# Tuning a minibinder against the endoribonuclease YbeY

The target is YbeY from Wohlfahrtiimonas, a member of a bacterial endoribonuclease family involved in ribosomal RNA maturation. The binding site takes in a beta strand, a histidine-rich helix, and neighbouring helices and loops that offer both hydrophobic and acidic side chains.

Target sequence: MSDLVLDVQNASTHPSIPTDDQLAIWVNNALSFIAIDEPTVELTIRFADDEEIQALNHTYRAKDKPTNVLSFPSTCNLPESDVYFLGDLIICLSVVEAEAIEQEKTFDHHLAHMVTHGVLHLLGYDHIIDEEAEEMESLEIEILEALSIKNPYEI

The binder is a 93-residue miniprotein that meets this site with its second helix, its third helix and its C-terminal tail.

Starting sequence: SPDMEKVEELFEELEEAESEEEREEIVYKLGRYVMKFKRMSVKVRRELKHGKVSDEERKELKKRLIELMYMQNYISLELRYRFGIELPIALNR

Predicted structure:
Amino acid sequence: MSDLVLDVQNASTHPSIPTDDQLAIWVNNALSFIAIDEPTVELTIRFADDEEIQALNHTYRAKDKPTNVLSFPSTCNLPESDVYFLGDLIICLSVVEAEAIEQEKTFDHHLAHMVTHGVLHLLGYDHIIDEEAEEMESLEIEILEALSIKNPYEI
Amino acid sequence: SPDMEKVEELFEELEEAESEEEREEIVYKLGRYVMKFKRMSVKVRRELKHGKVSDEERKELKKRLIELMYMQNYISLELRYRFGIELPIALNR
Repeated sequence: MSDLVLDVQNASTHPSIPTDDQLAIWVNNALSFIAIDEPTVELTIRFADDEEIQALNHTYRAKDKPTNVLSFPSTCNLPESDVYFLGDLIICLSVVEAEAIEQEKTFDHHLAHMVTHGVLHLLGYDHIIDEEAEEMESLEIEILEALSIKNPYEI
Repeated sequence: SPDMEKVEELFEELEEAESEEEREEIVYKLGRYVMKFKRMSVKVRRELKHGKVSDEERKELKKRLIELMYMQNYISLELRYRFGIELPIALNR
């Protein structure tokens, strides 16, 4: 299992920033489902308020509104490198909290899902077509079950 | 490969693009190829982890993984050094 180098940047005023140890547990759990041969995996997680993530969403996705998570995959990894670069996650905790309330989930469980979802995006999963969506969702269910978090896609 | 033939066609189109909107559309399509190759790489990595593969099959999967990484790198490096473009991929839920 690769060593995780997690760079956590807190640019949020939200009172409930998860600890680096908690984030590492969620990220390492997701990565355990993938064969990564590189000795080190690097990931940046930035927590931002609505304004920052809205500006990024507008700039990079042409949507001028806040969102829960943005994933910026690394686009250059070399064979035989000691480091596998995942990329960056930007997370807006106020949006995650509002969604958790609306969906009747705990904040921690919904946040764990968003971190997992973001990591899968960094690995190349997407929801563009139904087959890819089903594959990504099935893997998310497996990963979250290992954390004792129930299937987030059950009604 | 058919995917790399399409990638080369996109770079030829980018070389000849005349408007900023046209360039942005081509760069978006190149980004989609990078993400396709990343997805394919993850499938290979999962097969290496969970598959019951022979030593020969394992060698072929590792060779395929390296090829997919070079394809991703090719797109990113061509955009950066030939066109001065950092590839702007962002995904959300």

All structures and binding outcomes here are computed, and none is measured in the lab. Each round makes one or two replacements in the working design, meaning the best binder so far, and they carry forward only if they improve on it.

## Helix 2, helix 3 and the tail

Round 1 makes Arg46Phe in helix 2, and predicted affinity holds. The arginine hydrogen-bonds to the backbone of target Phe33 and rests against Ile34, whereas the phenylalanine lies against target Ala35. Binder Lys49 and Ser76 also lose hydrogen bonds, so these polar contacts seem dispensable, or else the new packing offsets them. The working design keeps Arg46.

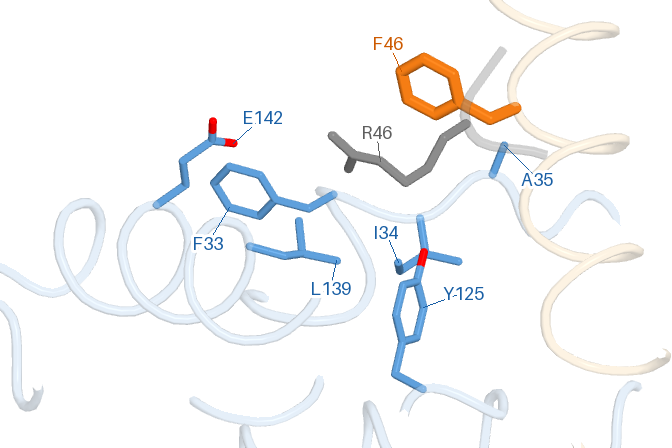
Arg46Phe near target Phe33, Ile34 and Ala35, with the old side chain gray, the new one orange and target residues blue. In every panel, a dashed line is a polar contact in that particular model; a bond that most other predictions lack is treated as absent in the text.

In round 2, the variant with Val42Ile and Ala90Leu is predicted to be an equally effective binder. On helix 2, isoleucine covers the same hydrophobic target patch as valine: Ile34, Leu123 and Tyr125. In the tail, leucine keeps alanine's contacts with target Tyr60, Arg61 and Phe72 and adds Leu70. Among the losses is the backbone hydrogen bond between binder Leu91 and target Ser71. The extra bulk brings no net benefit and is not kept.

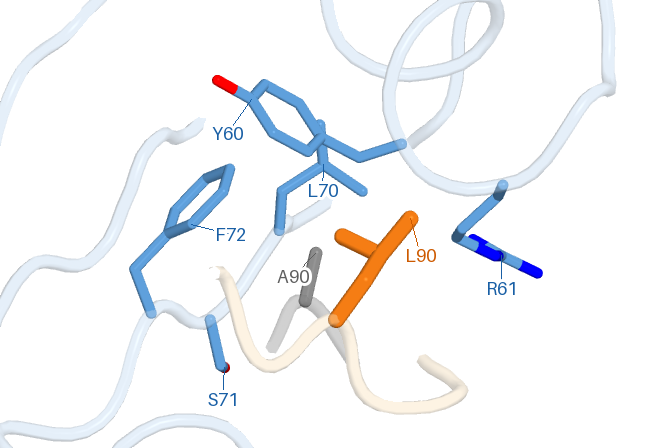
Ala90Leu beside target Tyr60, Arg61, Leu70 and Phe72.

Round 3 pairs Val42Met with Met69Asp, and the computed verdict is destabilizing for binding. Met42 still reaches target Leu123 and Tyr125 but loses Ile34. On helix 3, Met69 lies along the target loop of Asn77, Leu78 and Pro79, while aspartate only grazes Pro79, and binder Tyr70 loses that proline too. A short, charged side chain probably suits this largely nonpolar spot poorly, though either replacement could be responsible.

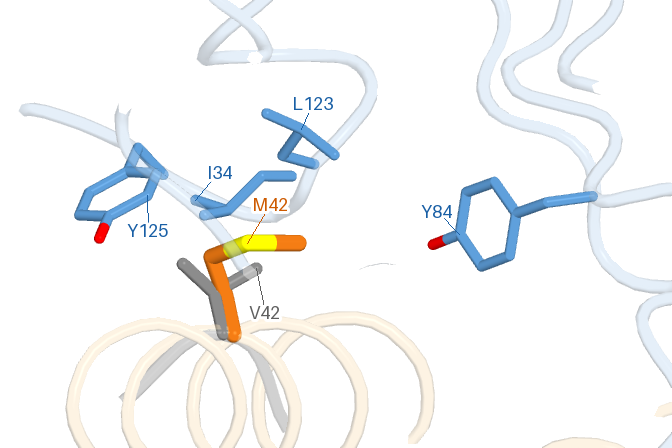
Val42Met with target Ile34, Leu123 and Tyr125.

With Ala90Asn in round 4, modelled affinity stays about level. The asparagine keeps target Phe72, gives up Tyr60 and Arg61, and hydrogen-bonds to the Ser71 backbone. Binder Leu91 loses its own bond to that serine, and binder Asn92 loses its bonds to target Arg61 and Thr67, while binder Arg46 gains a salt bridge to target Glu142. It looks like an even trade, and Ala90 stays.

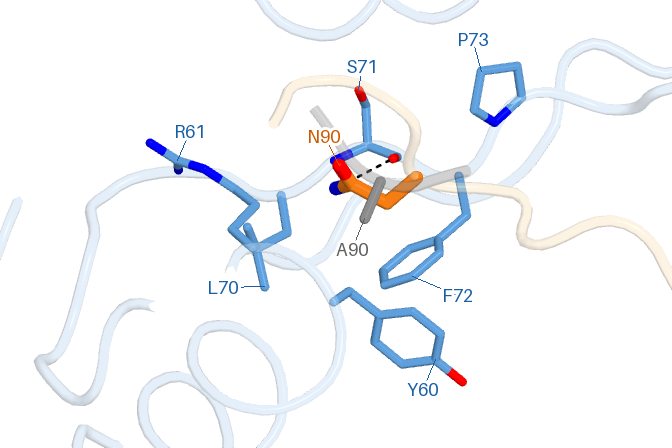
Ala90Asn next to target Tyr60, Arg61, Ser71 and Phe72.

The round 5 variant, Ile89Thr plus Leu91Met in the tail, is expected to bind about as well as the working design. Threonine exchanges isoleucine's packing against target Pro73 for glancing contacts. Methionine preserves leucine's backbone bond to target Ser71 and its contact with His121, and also reaches Asp126. A loss at one position may be masking a gain at the other, and neither replacement is kept.

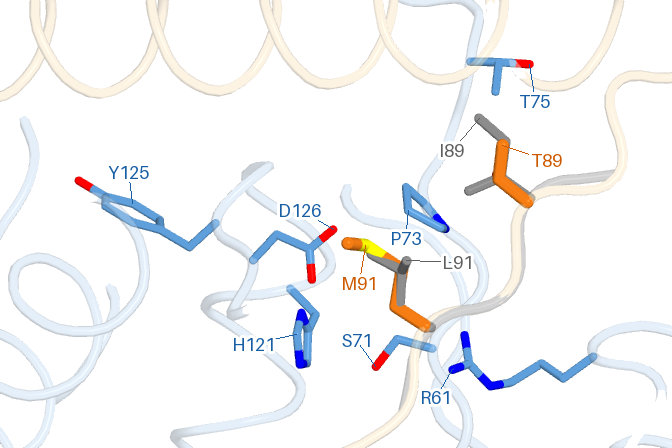
Ile89Thr and Leu91Met with target Ser71, Pro73, His121 and Asp126.

Round 6 combines Lys38Asn on helix 2 with Leu77Phe on helix 3, and the prediction is strongly destabilizing for binding. Lys38 lies against target Pro73, Leu123 and Gly124 and hydrogen-bonds to the Ser74 backbone, while binder Leu77 just brushes target Cys76. The variant cannot be placed reliably on the target, so there are no new contacts to interpret and no way to divide the blame.

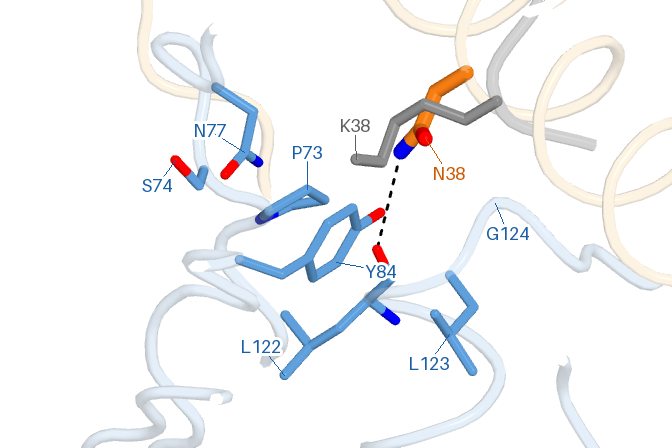
Lys38Asn among target Pro73, Ser74, Leu123 and Gly124.

As a result of Lys43Arg and Arg93His in round 7, predicted affinity increases. On helix 2, arginine maintains lysine's salt bridge to target Glu135. At the tail's tip, histidine keeps the contacts with target Met114 and His117, drops a hydrogen bond to Tyr153 and picks up Asn68. The compact ring may fit there better than a long cation, but the two replacements are not tested separately. Both enter the working design.

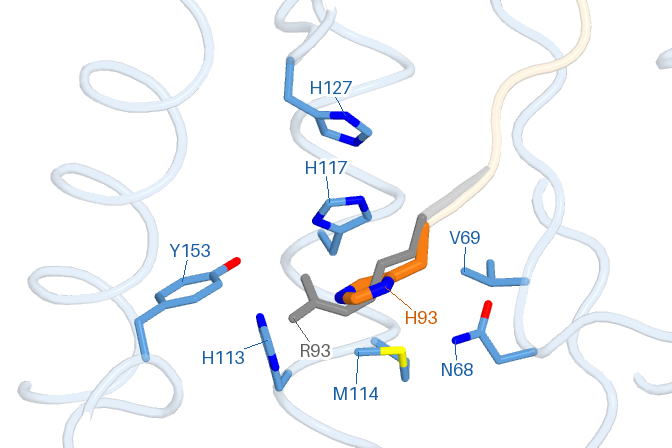
Arg93His near target Asn68, Met114, His117 and Tyr153.

In round 8, Met35Ala with Gln72Phe gives a weaker predicted binder. Met35, on helix 2, spans target Pro73 and Gly124, but alanine reaches only the glycine. Position 72 on helix 3 stays peripheral, skimming target Thr75 before and Asn77 after. Binder Lys38 and Tyr70 also lose packing, and new salt bridges from binder Arg32 and Arg45 do not rescue the variant. Reduced nonpolar burial is a plausible cause, though neither replacement is isolated.

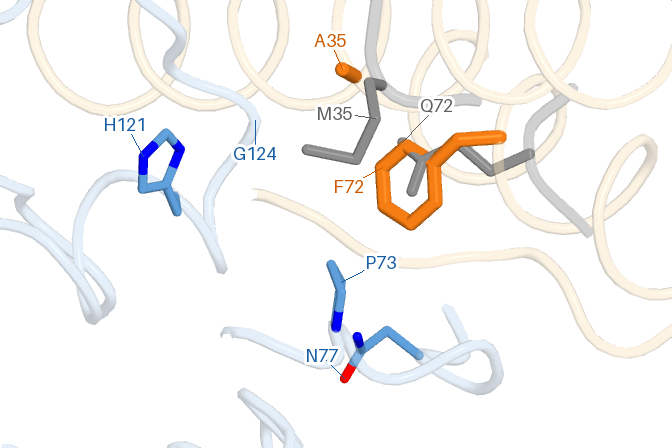
Met35Ala and Gln72Phe with target Pro73, Asn77, His121 and Gly124.

Round 9 tries Lys38Asn with Pro88Asp, and the computed effect on binding is severely destabilizing. Asn38 bonds to the backbone of target Leu122 and touches Gly124, but lacks lysine's hold on Pro73, Leu123 and Ser74. In the tail, Asp88 sits against target Tyr60 as the proline does. Because round 6 shares Lys38Asn, suspicion falls on that replacement, although the aspartate may contribute.

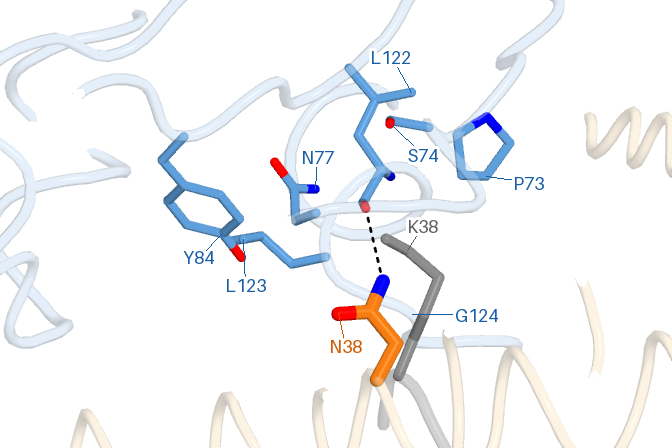
Lys38Asn beside target Pro73, Ser74, Leu122, Leu123 and Gly124.

## The tail along the target strand

Round 10 makes Leu91Ile alone, and predicted affinity decreases. Isoleucine still contacts target His121, but the backbone bond to target Ser71 disappears, as does the backbone hydrogen bond from binder Asn92 to His121. Rounds 2 and 4 lose the Ser71 bond without penalty, so the cost more likely reflects a wider shift in how the tail sits.

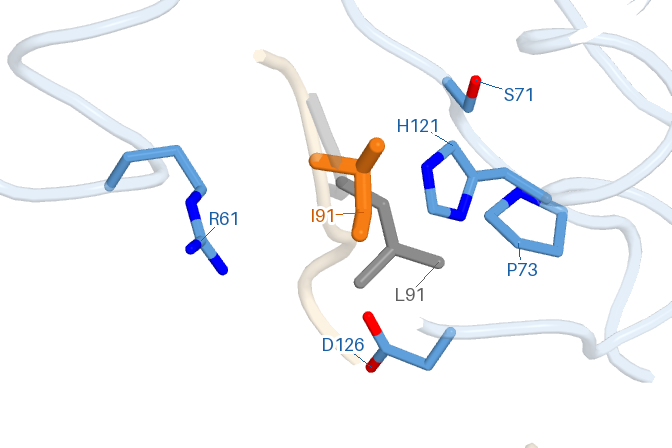
Leu91Ile with target Ser71, Pro73 and His121.

In round 11, the Leu91Val variant is modelled as binding about as well as the working design. Valine retains both the bond to target Ser71 and the contact with His121, although binder Lys38 slips off target Leu123. Valine and isoleucine both branch at the beta carbon, so branching alone cannot explain round 10. Perhaps the trouble is branching combined with isoleucine's extra length. Leu91 stays.

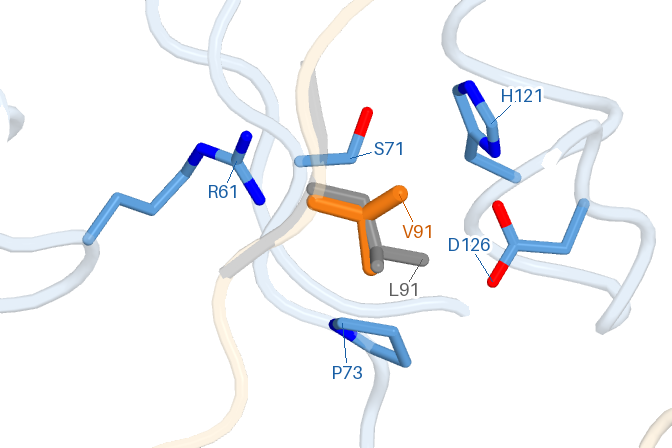
Leu91Val with target Ser71, Pro73 and His121.

## Helix 2 between the target loops

Round 12 is Lys38Val, and the predicted verdict is heavily destabilizing for binding. Valine touches target Leu123 and Gly124, but it loses Pro73 and has no side-chain donor for the Ser74 backbone. Binder Asn73 also parts from target Cys76. This time the loss traces to position 38 alone, suggesting that a small hydrophobic group cannot replace lysine's reach and amino group.

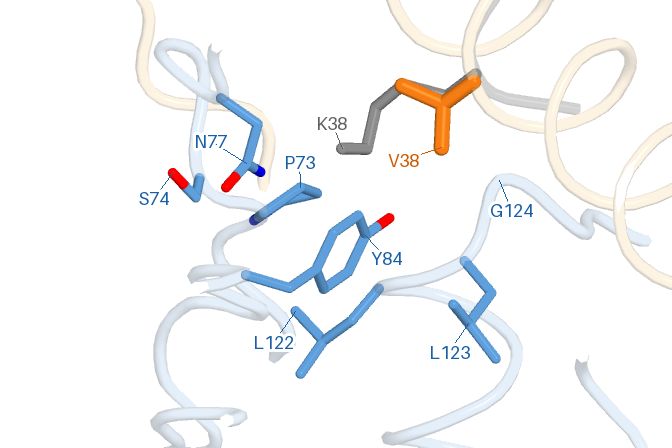
Lys38Val among target Pro73, Ser74, Leu123 and Gly124.

With Lys38Arg in round 13, computed affinity falls sharply. Arginine keeps the charge, the packing against target Pro73 and Leu123, and the Ser74 bond, and even adds bonds to the backbones of target Leu86 and Leu122. Binder Lys49 and Ser76 lose hydrogen bonds, but the same losses are tolerated in round 1, so the contacts do not explain the drop. One reading that fits asparagine, valine and arginine is that this spot needs a side chain both long and slim at its charged tip.

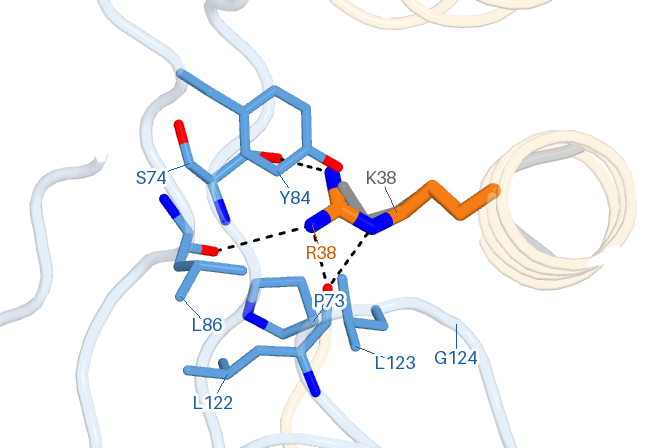
Lys38Arg with target Pro73, Ser74, Leu86, Leu122 and Leu123.

## The helical face and its surroundings

In round 14, Asn73Pro on helix 3 yields a stronger predicted binder. The asparagine touches target Cys76 and bonds to the Asn77 backbone, whereas the proline settles against target Leu78. Binder Tyr70 now reaches that leucine too, and binder Lys38 gains target Gly124, while binder Ser76 and Leu87 stop packing against target Thr75. Proline usually strains a helix, but here better burial of the leucine may outweigh that cost. The replacement is carried forward.

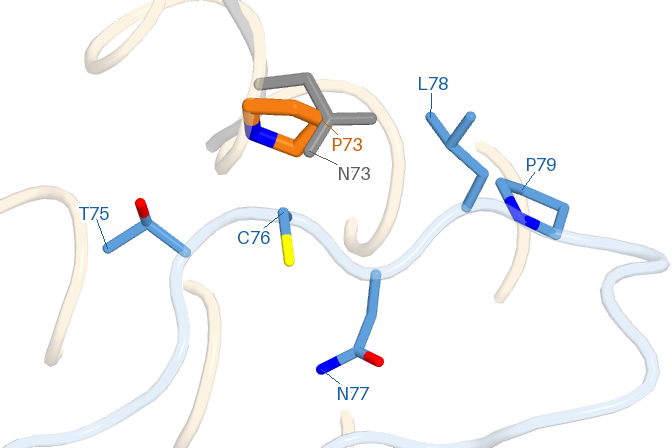
Asn73Pro beside target Cys76, Asn77, Leu78 and Pro79.

Round 15 brings Met35Leu and Arg45Gln to helix 2, and the modelled result is destabilizing for binding. Leucine retains methionine's contacts with target Pro73 and Gly124. Glutamine keeps target Ala35 but forfeits arginine's contact with Tyr84 and its salt bridge to Glu38. That missing charge pair is a reasonable suspect, but other contacts shift too, and an effect of the leucine cannot be excluded.

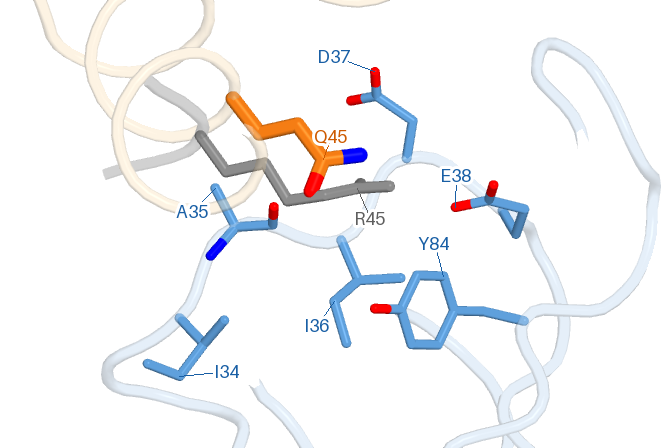
Arg45Gln near target Ala35, Glu38 and Tyr84.

Round 16 makes Pro88Ile in the tail, and predicted affinity rises. In the working design at this stage, the proline makes only light contact with target Tyr60. Isoleucine packs against both Tyr60 and Phe72 of the target, with no other contacts changing. The gain probably comes from a larger hydrophobic side chain covering these aromatic rings, and Ile88 joins the working design.

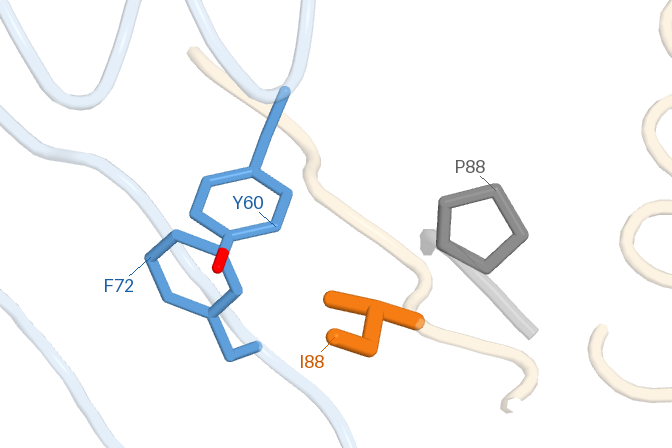
Pro88Ile with target Tyr60 and Phe72.

The round 17 variant, Glu16Arg on helix 1 with Arg23Lys on helix 2, is predicted to be an equally effective binder. Neither position makes lasting contact with the target before or after, which probably explains why even a charge reversal goes unnoticed. Neither replacement is kept.

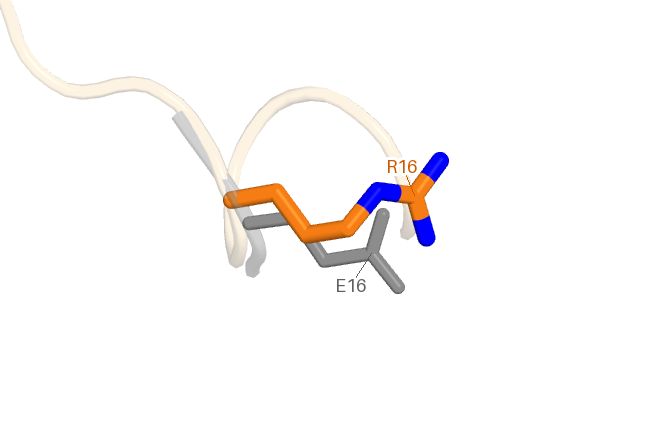
Glu16Arg, with no target residue near enough to draw.

## What YbeY wants from a binder

The best design carries Lys43Arg, Asn73Pro, Pro88Ile and Arg93His. It is predicted to bind far better than the starting design, and its interface is modelled with confidence.

Final sequence: SPDMEKVEELFEELEEAESEEEREEIVYKLGRYVMKFKRMSVRVRRELKHGKVSDEERKELKKRLIELMYMQPYISLELRYRFGIELIIALNH

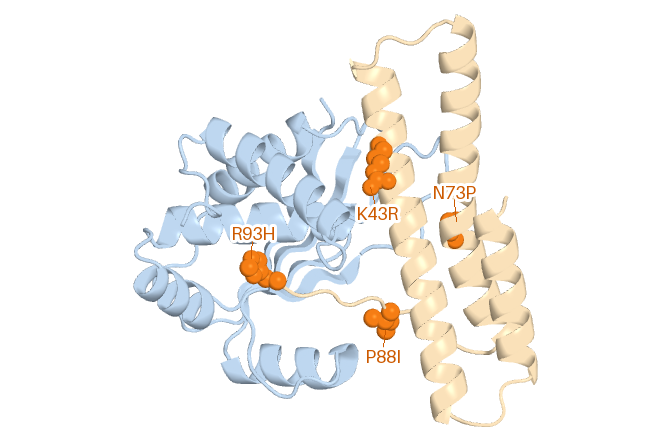
The whole final complex, with the target pale blue, the binder pale orange and the side chains that differ from the start as orange spheres.

On helix 2, the predictions most clearly favor lysine at position 38, stretched across target Pro73 and Leu123 to bond with the Ser74 backbone. Around it, they favor hydrophobic side chains such as Met35 and Val42, bordered by positive charges. Binder Arg32, Arg39, Arg43 and Arg45 pair with target Asp126, Glu132, Glu135 and Glu38 respectively, though none of these bridges is tested alone.

On helix 3, they favor nonpolar cover for target Leu78 and Pro79, supplied by binder Ile66, Met69, Tyr70 and Pro73. In the tail, they favor isoleucine at 88 against target Tyr60 and Phe72, and leucine or valine at 91 with its backbone paired to target Ser71. Binder Asn92 supplies hydrogen bonds, and histidine at 93 is favored together with Arg43. Position 90 accepts other side chains without gain.

The predictions argue against replacing Lys38, even with arginine, and against isoleucine at 91. With less certainty, since the evidence comes from paired replacements, they also discourage shrinking Met35, putting an acid at 69 and removing the charge at 45.